# Recognition of a helical surface on an Hpt domain by a nanobody

A histidine stands at the rim of a leucine-lined hollow on the target, an Hpt domain-containing protein from Micrococcaceae. Its ring offers a binder both a flat surface for packing and nitrogens for hydrogen bonding, and charged residues lie on the helices around it.

Target sequence: MHLVGFGTKLDTAPIRKLAEDLSAEAALRFVDDYLGMLPGRLKRILRAVDQEDAKVALDALLSLRVTSSMSGALDTAASCRELESLVRAGHFAQARAEATRLSTELHYLQDAAPDVLQRARDELSRTSWN

Starting nanobody (VHH): EVQLLESGGGLVQPGGSLRLSCAASGRTFSIDFTGWFRQAPGKGREFVATIIWILGTTYYGDSVKGRFTISRDNSKNTAYLQMNSLRAEDTAVYYCAAAGMASLSLRPPGSYAYWGQGTQVTVSS

The two are predicted to dock like this:
């Protein structure tokens, strides 16, 4: 189930799995680190698409897609897959349009980051004890 | 350092148009986005619009969406704000602002490292 409040697109299942495998604190730190890396990763993607550098674009998109999936940003991961497909096909006009959509999505995700982190924290602390 | 110089402000009737310019000089390679804020007397700075230079992606405040258009000319290191259908409530000092992409939070003034001195826009009958 996606948690959609205030424009967030973070599914809780991946973060809950990280918390079960490691700890709640480690899972929250992973998401916090993911959000902190978004500006640099987006900048690299935008430059590569603008320059029509497929090799750099695909490398940067892979990095964002994998970490988005692990953090529960599943719509972002899907956008990365779509953009990867366009870049592989050499469809850079469409790739520019999709990169613009990705930029907008990440802007909203970053604006929602404090609320996203707080809800994840609340979710992970609410353990059922029966 | 980066210097920002606004121009194009003035007095205009309601329904009129103005075009603001923001010319950047200095170490402009450190700039990834340029935007506009406005401040009416007794109020804080309100986000108006921002453009990301790489692909020209644009973002607008809710109160100006559909009326204002931000654009850029990278060869001149200049951003433009085309303001159409102006209303009395658009009266403010308009500030150009710029930063490198260290954050994707474009609405807070604190996300912007460089600021112009402002240009007055007055909408009056």
């Amino acid at each position: 189930m996606h948690l959609v409040g205030f424009g967030t697109k973070l599914d809780t299942a991946p973060i809950r799995k990280l918390a079960e495998d490691l700890s709640a604190e480690a899972a929250l730190r992973f998401v916090d680190d993911y959000l902190g890396m978004l500006p640099g990763r987006l900048k690299r993607i935008l430059r590569a698409v603008d320059q029509e550098d497929a090799k750099v674009a695909l490398d940067a998109l892979l990095s964002l897609r994998v970490t988005s999936s692990m953090s529960g940003a599943l719509d972002t991961a899907a956008s990365c897959r779509e953009l990867e497909s366009l870049v592989r096909a050499g469809h850079f006009a469409q790739a520019r349009a999709e990169a613009t959509r990705l930029s907008t999505e990440l802007h909203y995700l970053q604006d929602a980051a404090p609320d996203v982190l707080q809800r994840a924290r609340d979710e992970l602390s609410r353990t059922s004890w029966n | 350092e980066v210097q920002l110089l606004e121009s194009g402000g003035g007095l205009v009737q309601p329904g009129g148009s103005l075009r603001l310019s923001c010319a950047a000089s200095g170490r402009t390679f450190s700039i990834d986005f340029t935007g506009w804020f406005r401040q009416a007397p007794g109020k804080g700075r309100e986000f108006v619009a921002t453009i990301i230079w790489i692909l020209g992606t644009t973002y607008y405040g809710d109160s100006v969406k559909g009326r204002f258009t931000i654009s850029r000319d990278n060869s001149k290191n200049t951003a433009y704000l085309q303001m159409n259908s102006l209303r009395a409530e658009d009266t403010a000092v308009y500030y150009c602002a710029a930063a490198g992409m260290a954050s994707l939070s474009l609405r807070p003034p604190g996300s912007y490292a460089y600021w112009g001195q402002g240009t007055q826009v007055t909408v009056s009958s």

Numbering is sequential along each chain and follows no antibody scheme. Residues belong to the binder unless marked as the target's. All structures and binding changes come from a prediction model's view of each variant's interface, not from measurement.

In the starting design, CDR3 meets this histidine, target H107, through L104 and L106, while R107 pairs with target D111. In CDR1, D32 forms a salt bridge with target K43, and in CDR2, I54 and L55 rest against target L46 and D50. Each design is made from, and compared with, the best one so far, called the template.

## The rim around target H107 and D111

The first design is I52L/L106F. I52 in CDR2 only grazes target L46 and S103, while L106 in CDR3 lies against target H107. The pair is predicted to be beneficial and becomes the template. L52 remains a marginal contact, and F106 keeps the histidine as its partner. An aromatic ring may cover the imidazole better than leucine does, although the effects of the two substitutions cannot be separated.

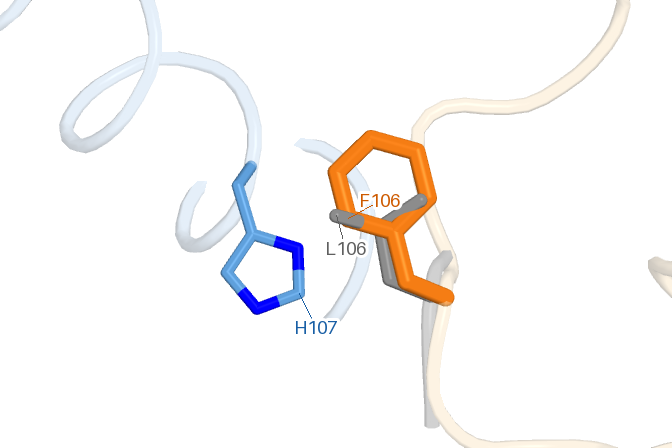
L106F beside target H107, with the old side chain in gray, the new one in orange and the target in blue. These views use one predicted model apiece and draw its polar contacts as dashes; a bond that most other predictions lack is treated as absent in the text.

S105I replaces a CDR3 serine that hydrogen bonds to target D111. The substitution is predicted to be neutral, so the template keeps its serine. Isoleucine gives up the hydrogen bond and leans on target Q110 instead, which suggests that the new packing roughly pays for the lost polar contact.

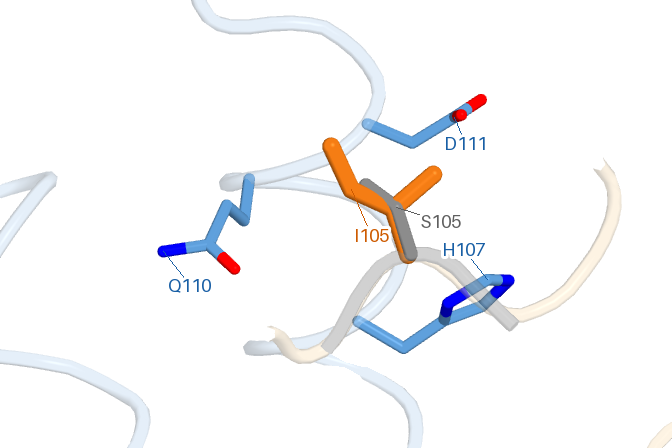
S105I with target H107, Q110 and D111.

S105R exchanges the same serine, with its bond to target D111, for a long cationic side chain. The modelled interface improves, and R105 is carried forward. The arginine lies along target Q110 and D111 and forms a salt bridge with the aspartate, while L55 loses its contact with target L46. Arginine probably succeeds by supplying both the packing of isoleucine and a polar partner for the carboxylate.

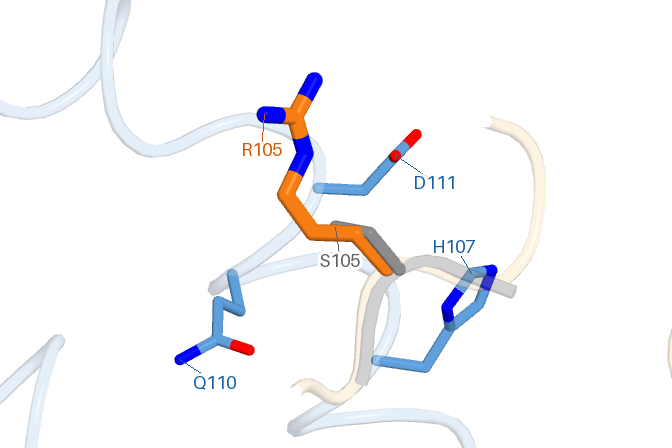
S105R with target H107, Q110 and D111.

## The CDR2 face and the leucine-lined hollow

I54L/T57R alters two CDR2 positions. I54 rests on target L46, R47 and D50, and T57 on target T100 and S103. This design is predicted to bind much worse and is dropped. The model cannot place the nanobody reliably, so no new contacts can be read. Altered branching at 54 or added bulk and charge at 57 could each be responsible.

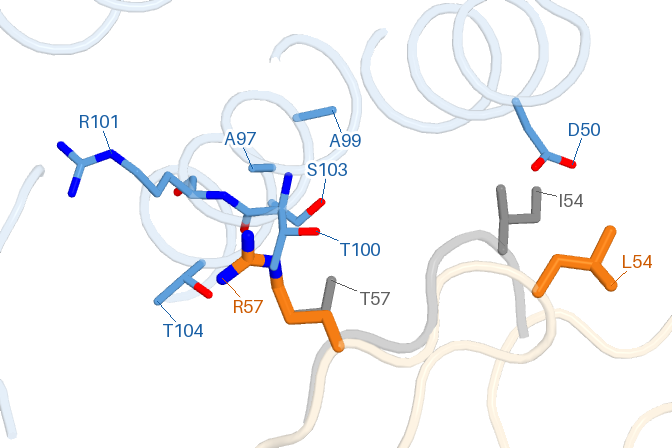
I54L/T57R laid onto the template's pose, near target D50, T100 and S103.

L52F/R105V enlarges the leucine that skims target L46 and S103, and replaces the arginine that engages target Q110 and D111. It comes out far behind in the prediction, and the template stands. F52 now presses on target L46, and V105 touches target Q110 without a salt bridge. Contacts shift elsewhere too: L55 regains target L46, I54 leaves target D50, and Y59 moves its hydrogen bond from target S103 to T104. Losing the charge pair probably contributes, and the larger ring may also displace CDR2.

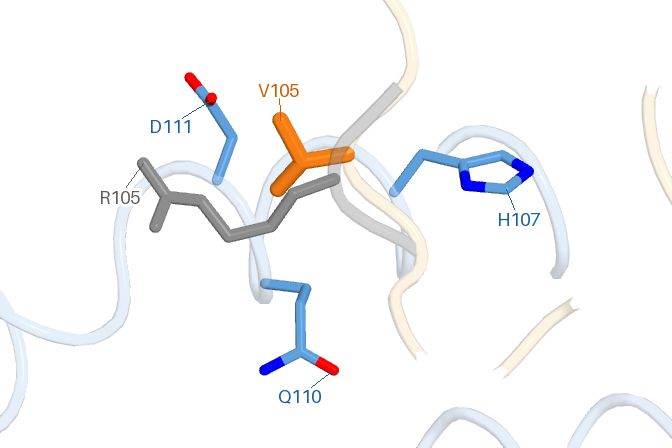
R105V with target H107, Q110 and D111.

I54F puts an aromatic ring where isoleucine meets target L46, R47 and D50. It is predicted to weaken binding sharply and is not kept. F54 still reaches target L46 and R47 but loses target D50, and T57 parts from target S103. The ring seems to fit this stretch of helix less well than a compact, branched side chain.

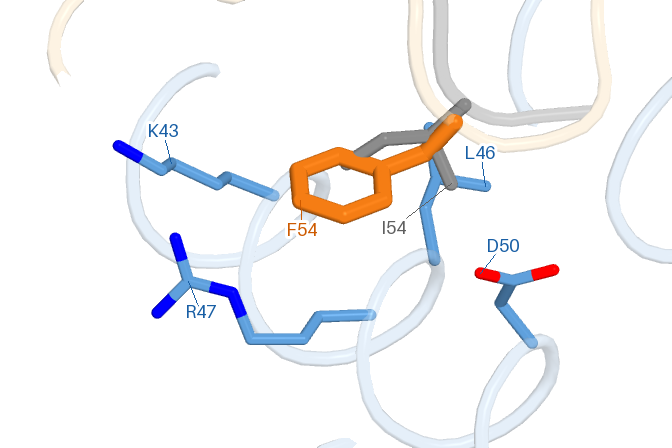
I54F among target K43, L46, R47 and D50.

L104V/F106Q changes two CDR3 residues. L104 sits in the hollow formed by target L38, P39, L42, L106 and Q110, with its backbone hydrogen bonded to target H107 and Q110, while F106 covers target H107. The modelled interface deteriorates severely, and neither substitution is retained. No dependable binding mode emerges. Both substitutions remove nonpolar surface, so either might account for the loss.

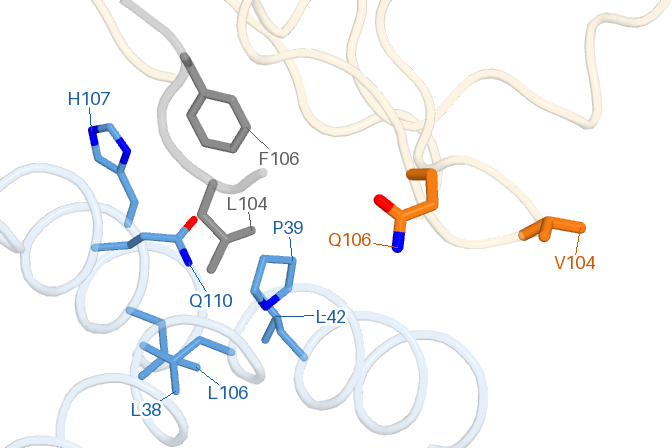
L104V/F106Q laid onto the template's pose, with target L38, P39, L42, L106, H107 and Q110.

L104V alone shortens the side chain in that hollow and leaves F106 in place. It is predicted to be strongly deleterious, so L104 stays. The complex again has no well-defined arrangement, showing that valine suffices for this result without F106Q. One carbon shorter and branched next to the backbone, valine probably cannot reach the target leucines while the main chain holds its hydrogen bonds.

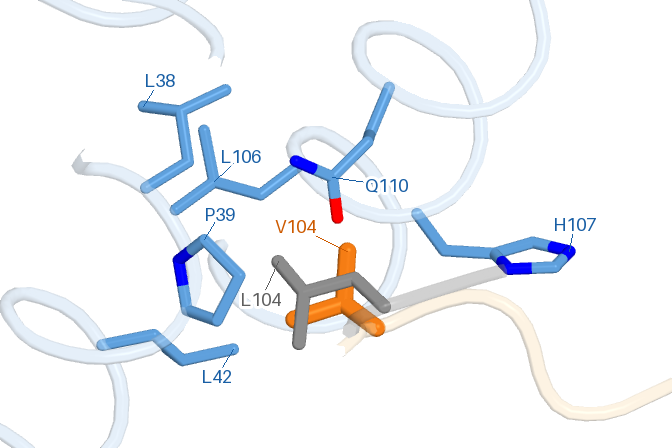
L104V with target L38, P39, L42, L106, H107 and Q110.

L52Q brings an amide to the position that lightly brushes target L46 and S103. The design is predicted to bind worse and is set aside. Q52 gains a hydrogen bond to target S103, and L55 regains target L46. However, T57 loses its contact with target S103, and Y59 loses its bond to that residue's backbone. The new hydrogen bond apparently does not repay the disturbance to its neighbours.

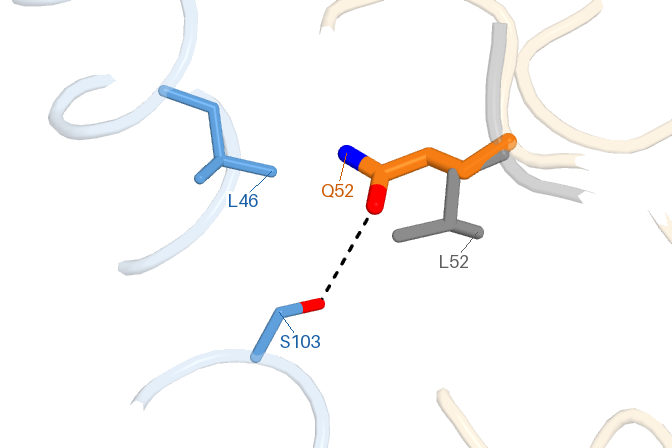
L52Q with target L46 and S103.

Y59N replaces a CDR2 tyrosine that lies against target T104 and H107 and hydrogen bonds to the backbone of target S103. Predicted binding falls steeply, and the template keeps Y59. The asparagine bonds to target Y108 and L55 returns to target L46, but the tyrosine's contacts are gone. A small amide probably cannot replace a ring that combines broad packing with a far-reaching hydroxyl.

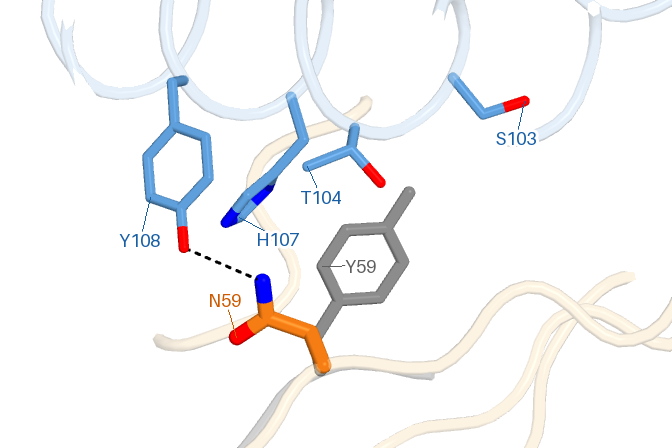
Y59N with target S103, T104, H107 and Y108.

L104R introduces a charge where leucine nestles among target L38, P39, L42 and L106. The prediction puts it far behind the template, which is unchanged. No trustworthy placement of the nanobody is found. A guanidinium group is costly to remove from water, and this largely nonpolar hollow likely offers too little in return.

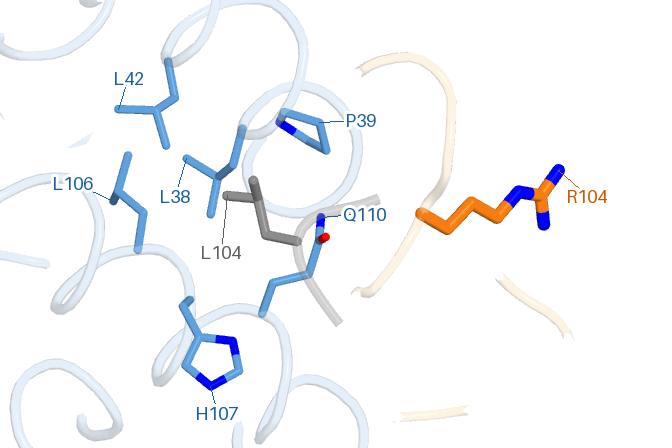
L104R laid onto the template's pose, with target L38, P39, L42, L106, H107 and Q110.

## The loop flanks and target T100

F29D/P108N changes one residue in CDR1 and one in CDR3, neither in lasting contact with the target. The pair is predicted to strengthen binding and becomes the template. D29 and N108 make no persistent contact either, but R107 gains a hydrogen bond to target H107, while T57 loses touch with target S103. Direct contacts do not explain the gain. Removing the proline may let neighbouring R107 settle differently, though neither substitution is tested alone.

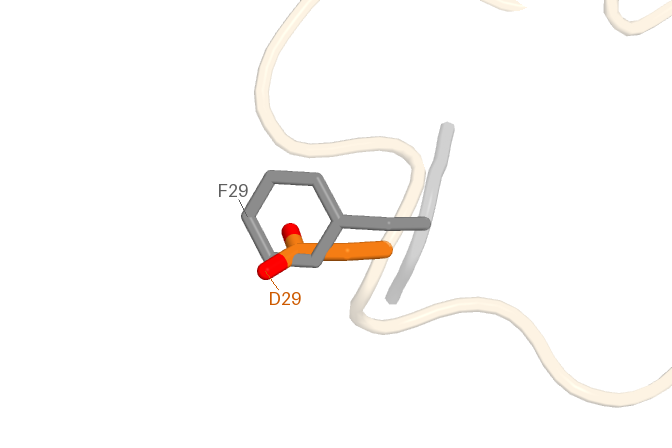
F29D, with no target residue close enough to be drawn.

T57L swaps the small polar residue resting on target T100 for a larger nonpolar one. The modelled interface deteriorates greatly, and T57 is retained. Leucine still touches target T100, and Y59 gains a hydrogen bond to target S103, but I54 loses target D50 and Y59 no longer lies against target H107. The added bulk may nudge CDR2 out of place, which would also fit the result for I54L/T57R.

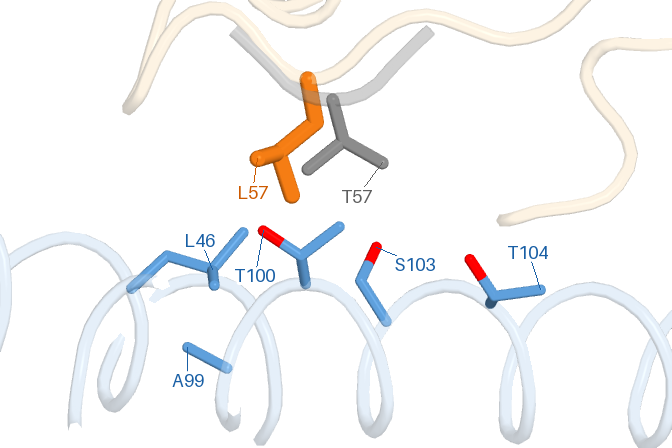
T57L with target L46, A99, T100, S103 and T104.

## The CDR3 tip beside target P39

A102L/S103W enlarges two small CDR3 residues. A102 just reaches target P39, and the binder's S103 grazes target P39 and Q110. The design is predicted to bind far worse and is discarded. Its position on the target is too uncertain to yield contacts. There may be little room at the entrance to the hollow, so that either large side chain could keep L104 from seating.

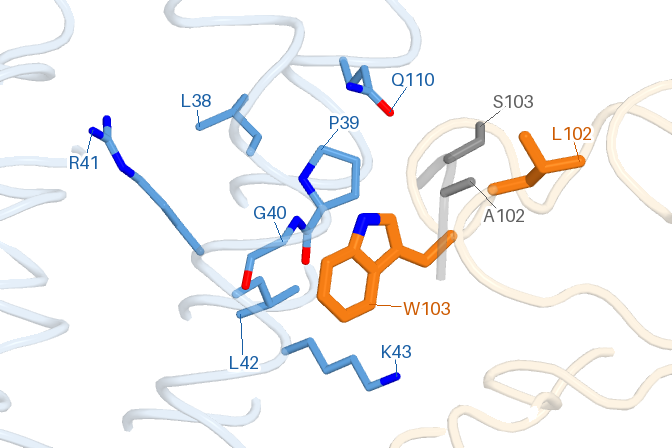
A102L/S103W laid onto the template's pose, near target P39, G40, K43 and Q110.

S103T/L104I adds a methyl group to the serine beside target P39 and Q110, and replaces the leucine in the hollow with its isomer. Together they are predicted to be highly deleterious, and the template stands. The model settles on no reliable complex. Both new residues branch at the beta carbon, which may strain the loop or spoil its fit, but their separate effects are unknown.

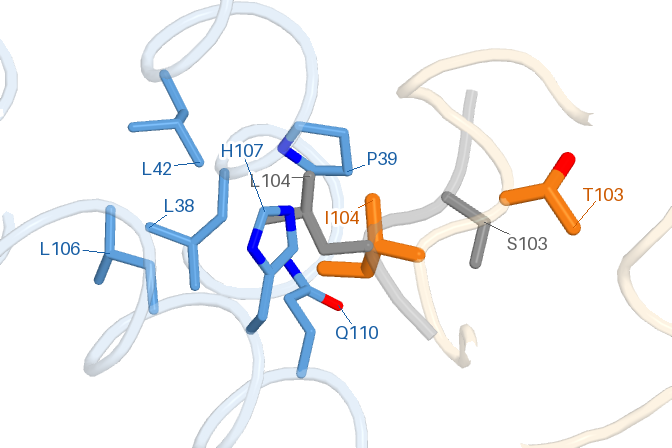
S103T/L104I with target L38, P39, L42, L106, H107 and Q110.

L52N/L104P changes both the marginal contact with target L46 and S103 and the leucine whose backbone bonds to target H107 and Q110. The pair is predicted to weaken binding greatly and is not adopted. No credible bound arrangement remains. Proline lacks both leucine's reach and a backbone NH, making it a likely cause, although L52Q suggests that an amide at 52 may carry its own cost.

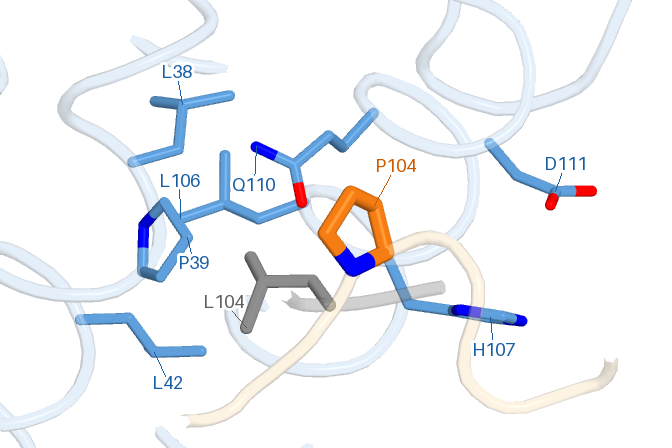
L104P laid onto the template's pose, with target L38, P39, L42, L106, H107, Q110 and D111.

S103P places a proline just before L104, where serine makes glancing contact with target P39 and Q110. It comes out far behind in the prediction, and the serine stays. The nanobody's placement is again unresolved. Since the serine touches so little, the likelier explanation is that proline restricts the backbone that presents L104 to the hollow.

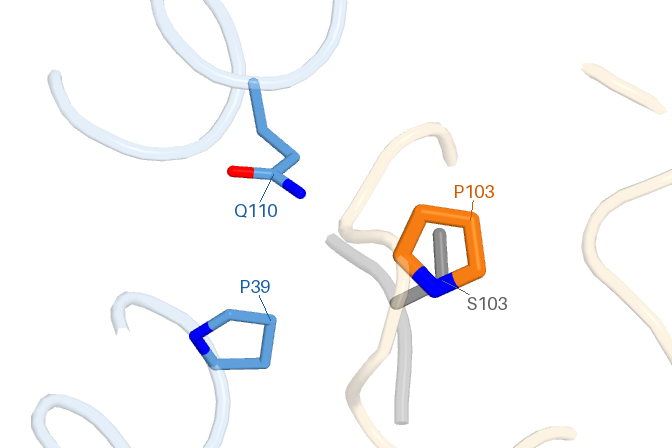
S103P with target P39 and Q110.

## The interface as a whole

The best design carries F29D/I52L/S105R/L106F/P108N. It is predicted to bind far better than the starting nanobody, and its interface is modelled with confidence.

Final sequence: EVQLLESGGGLVQPGGSLRLSCAASGRTDSIDFTGWFRQAPGKGREFVATILWILGTTYYGDSVKGRFTISRDNSKNTAYLQMNSLRAEDTAVYYCAAAGMASLRFRNPGSYAYWGQGTQVTVSS

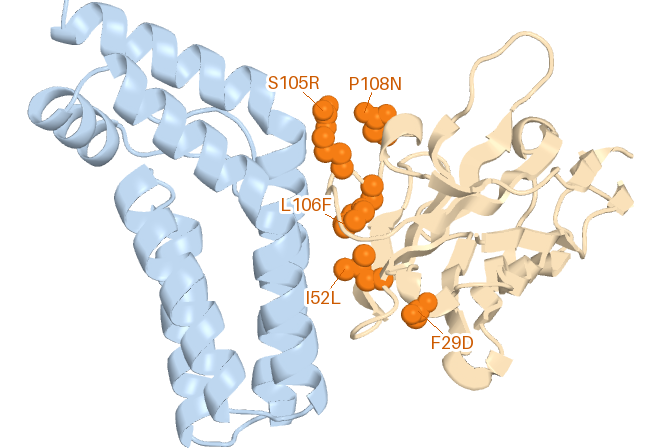
The whole final complex, with the target in pale blue, the binder in pale orange and the side chains that differ from the start as orange spheres.

The predictions favor a binder that seats leucine at position 104 among target L38, P39, L42 and L106, with its backbone bonded to target H107 and Q110. At the rim they favor arginine at 105, paired with target D111, and tyrosine at 59, against target T104 and H107. F106 and R107 also surround the histidine in the best design. CDR2 does best with isoleucine at 54, a small threonine at 57 and an aliphatic residue at 52. D32 and M101 meet target K43 in both the first and final models, but their importance is untested. D29 and N108 appear helpful as a pair, without steady contact of their own.

The predictions disfavor shortening or charging L104, and every design that replaces it fares much worse. They also argue against proline at 103, enlarging 102 and 103 together, extra bulk at 54 or 57, and amides at 52 or 59 that gain a hydrogen bond at the expense of existing contacts.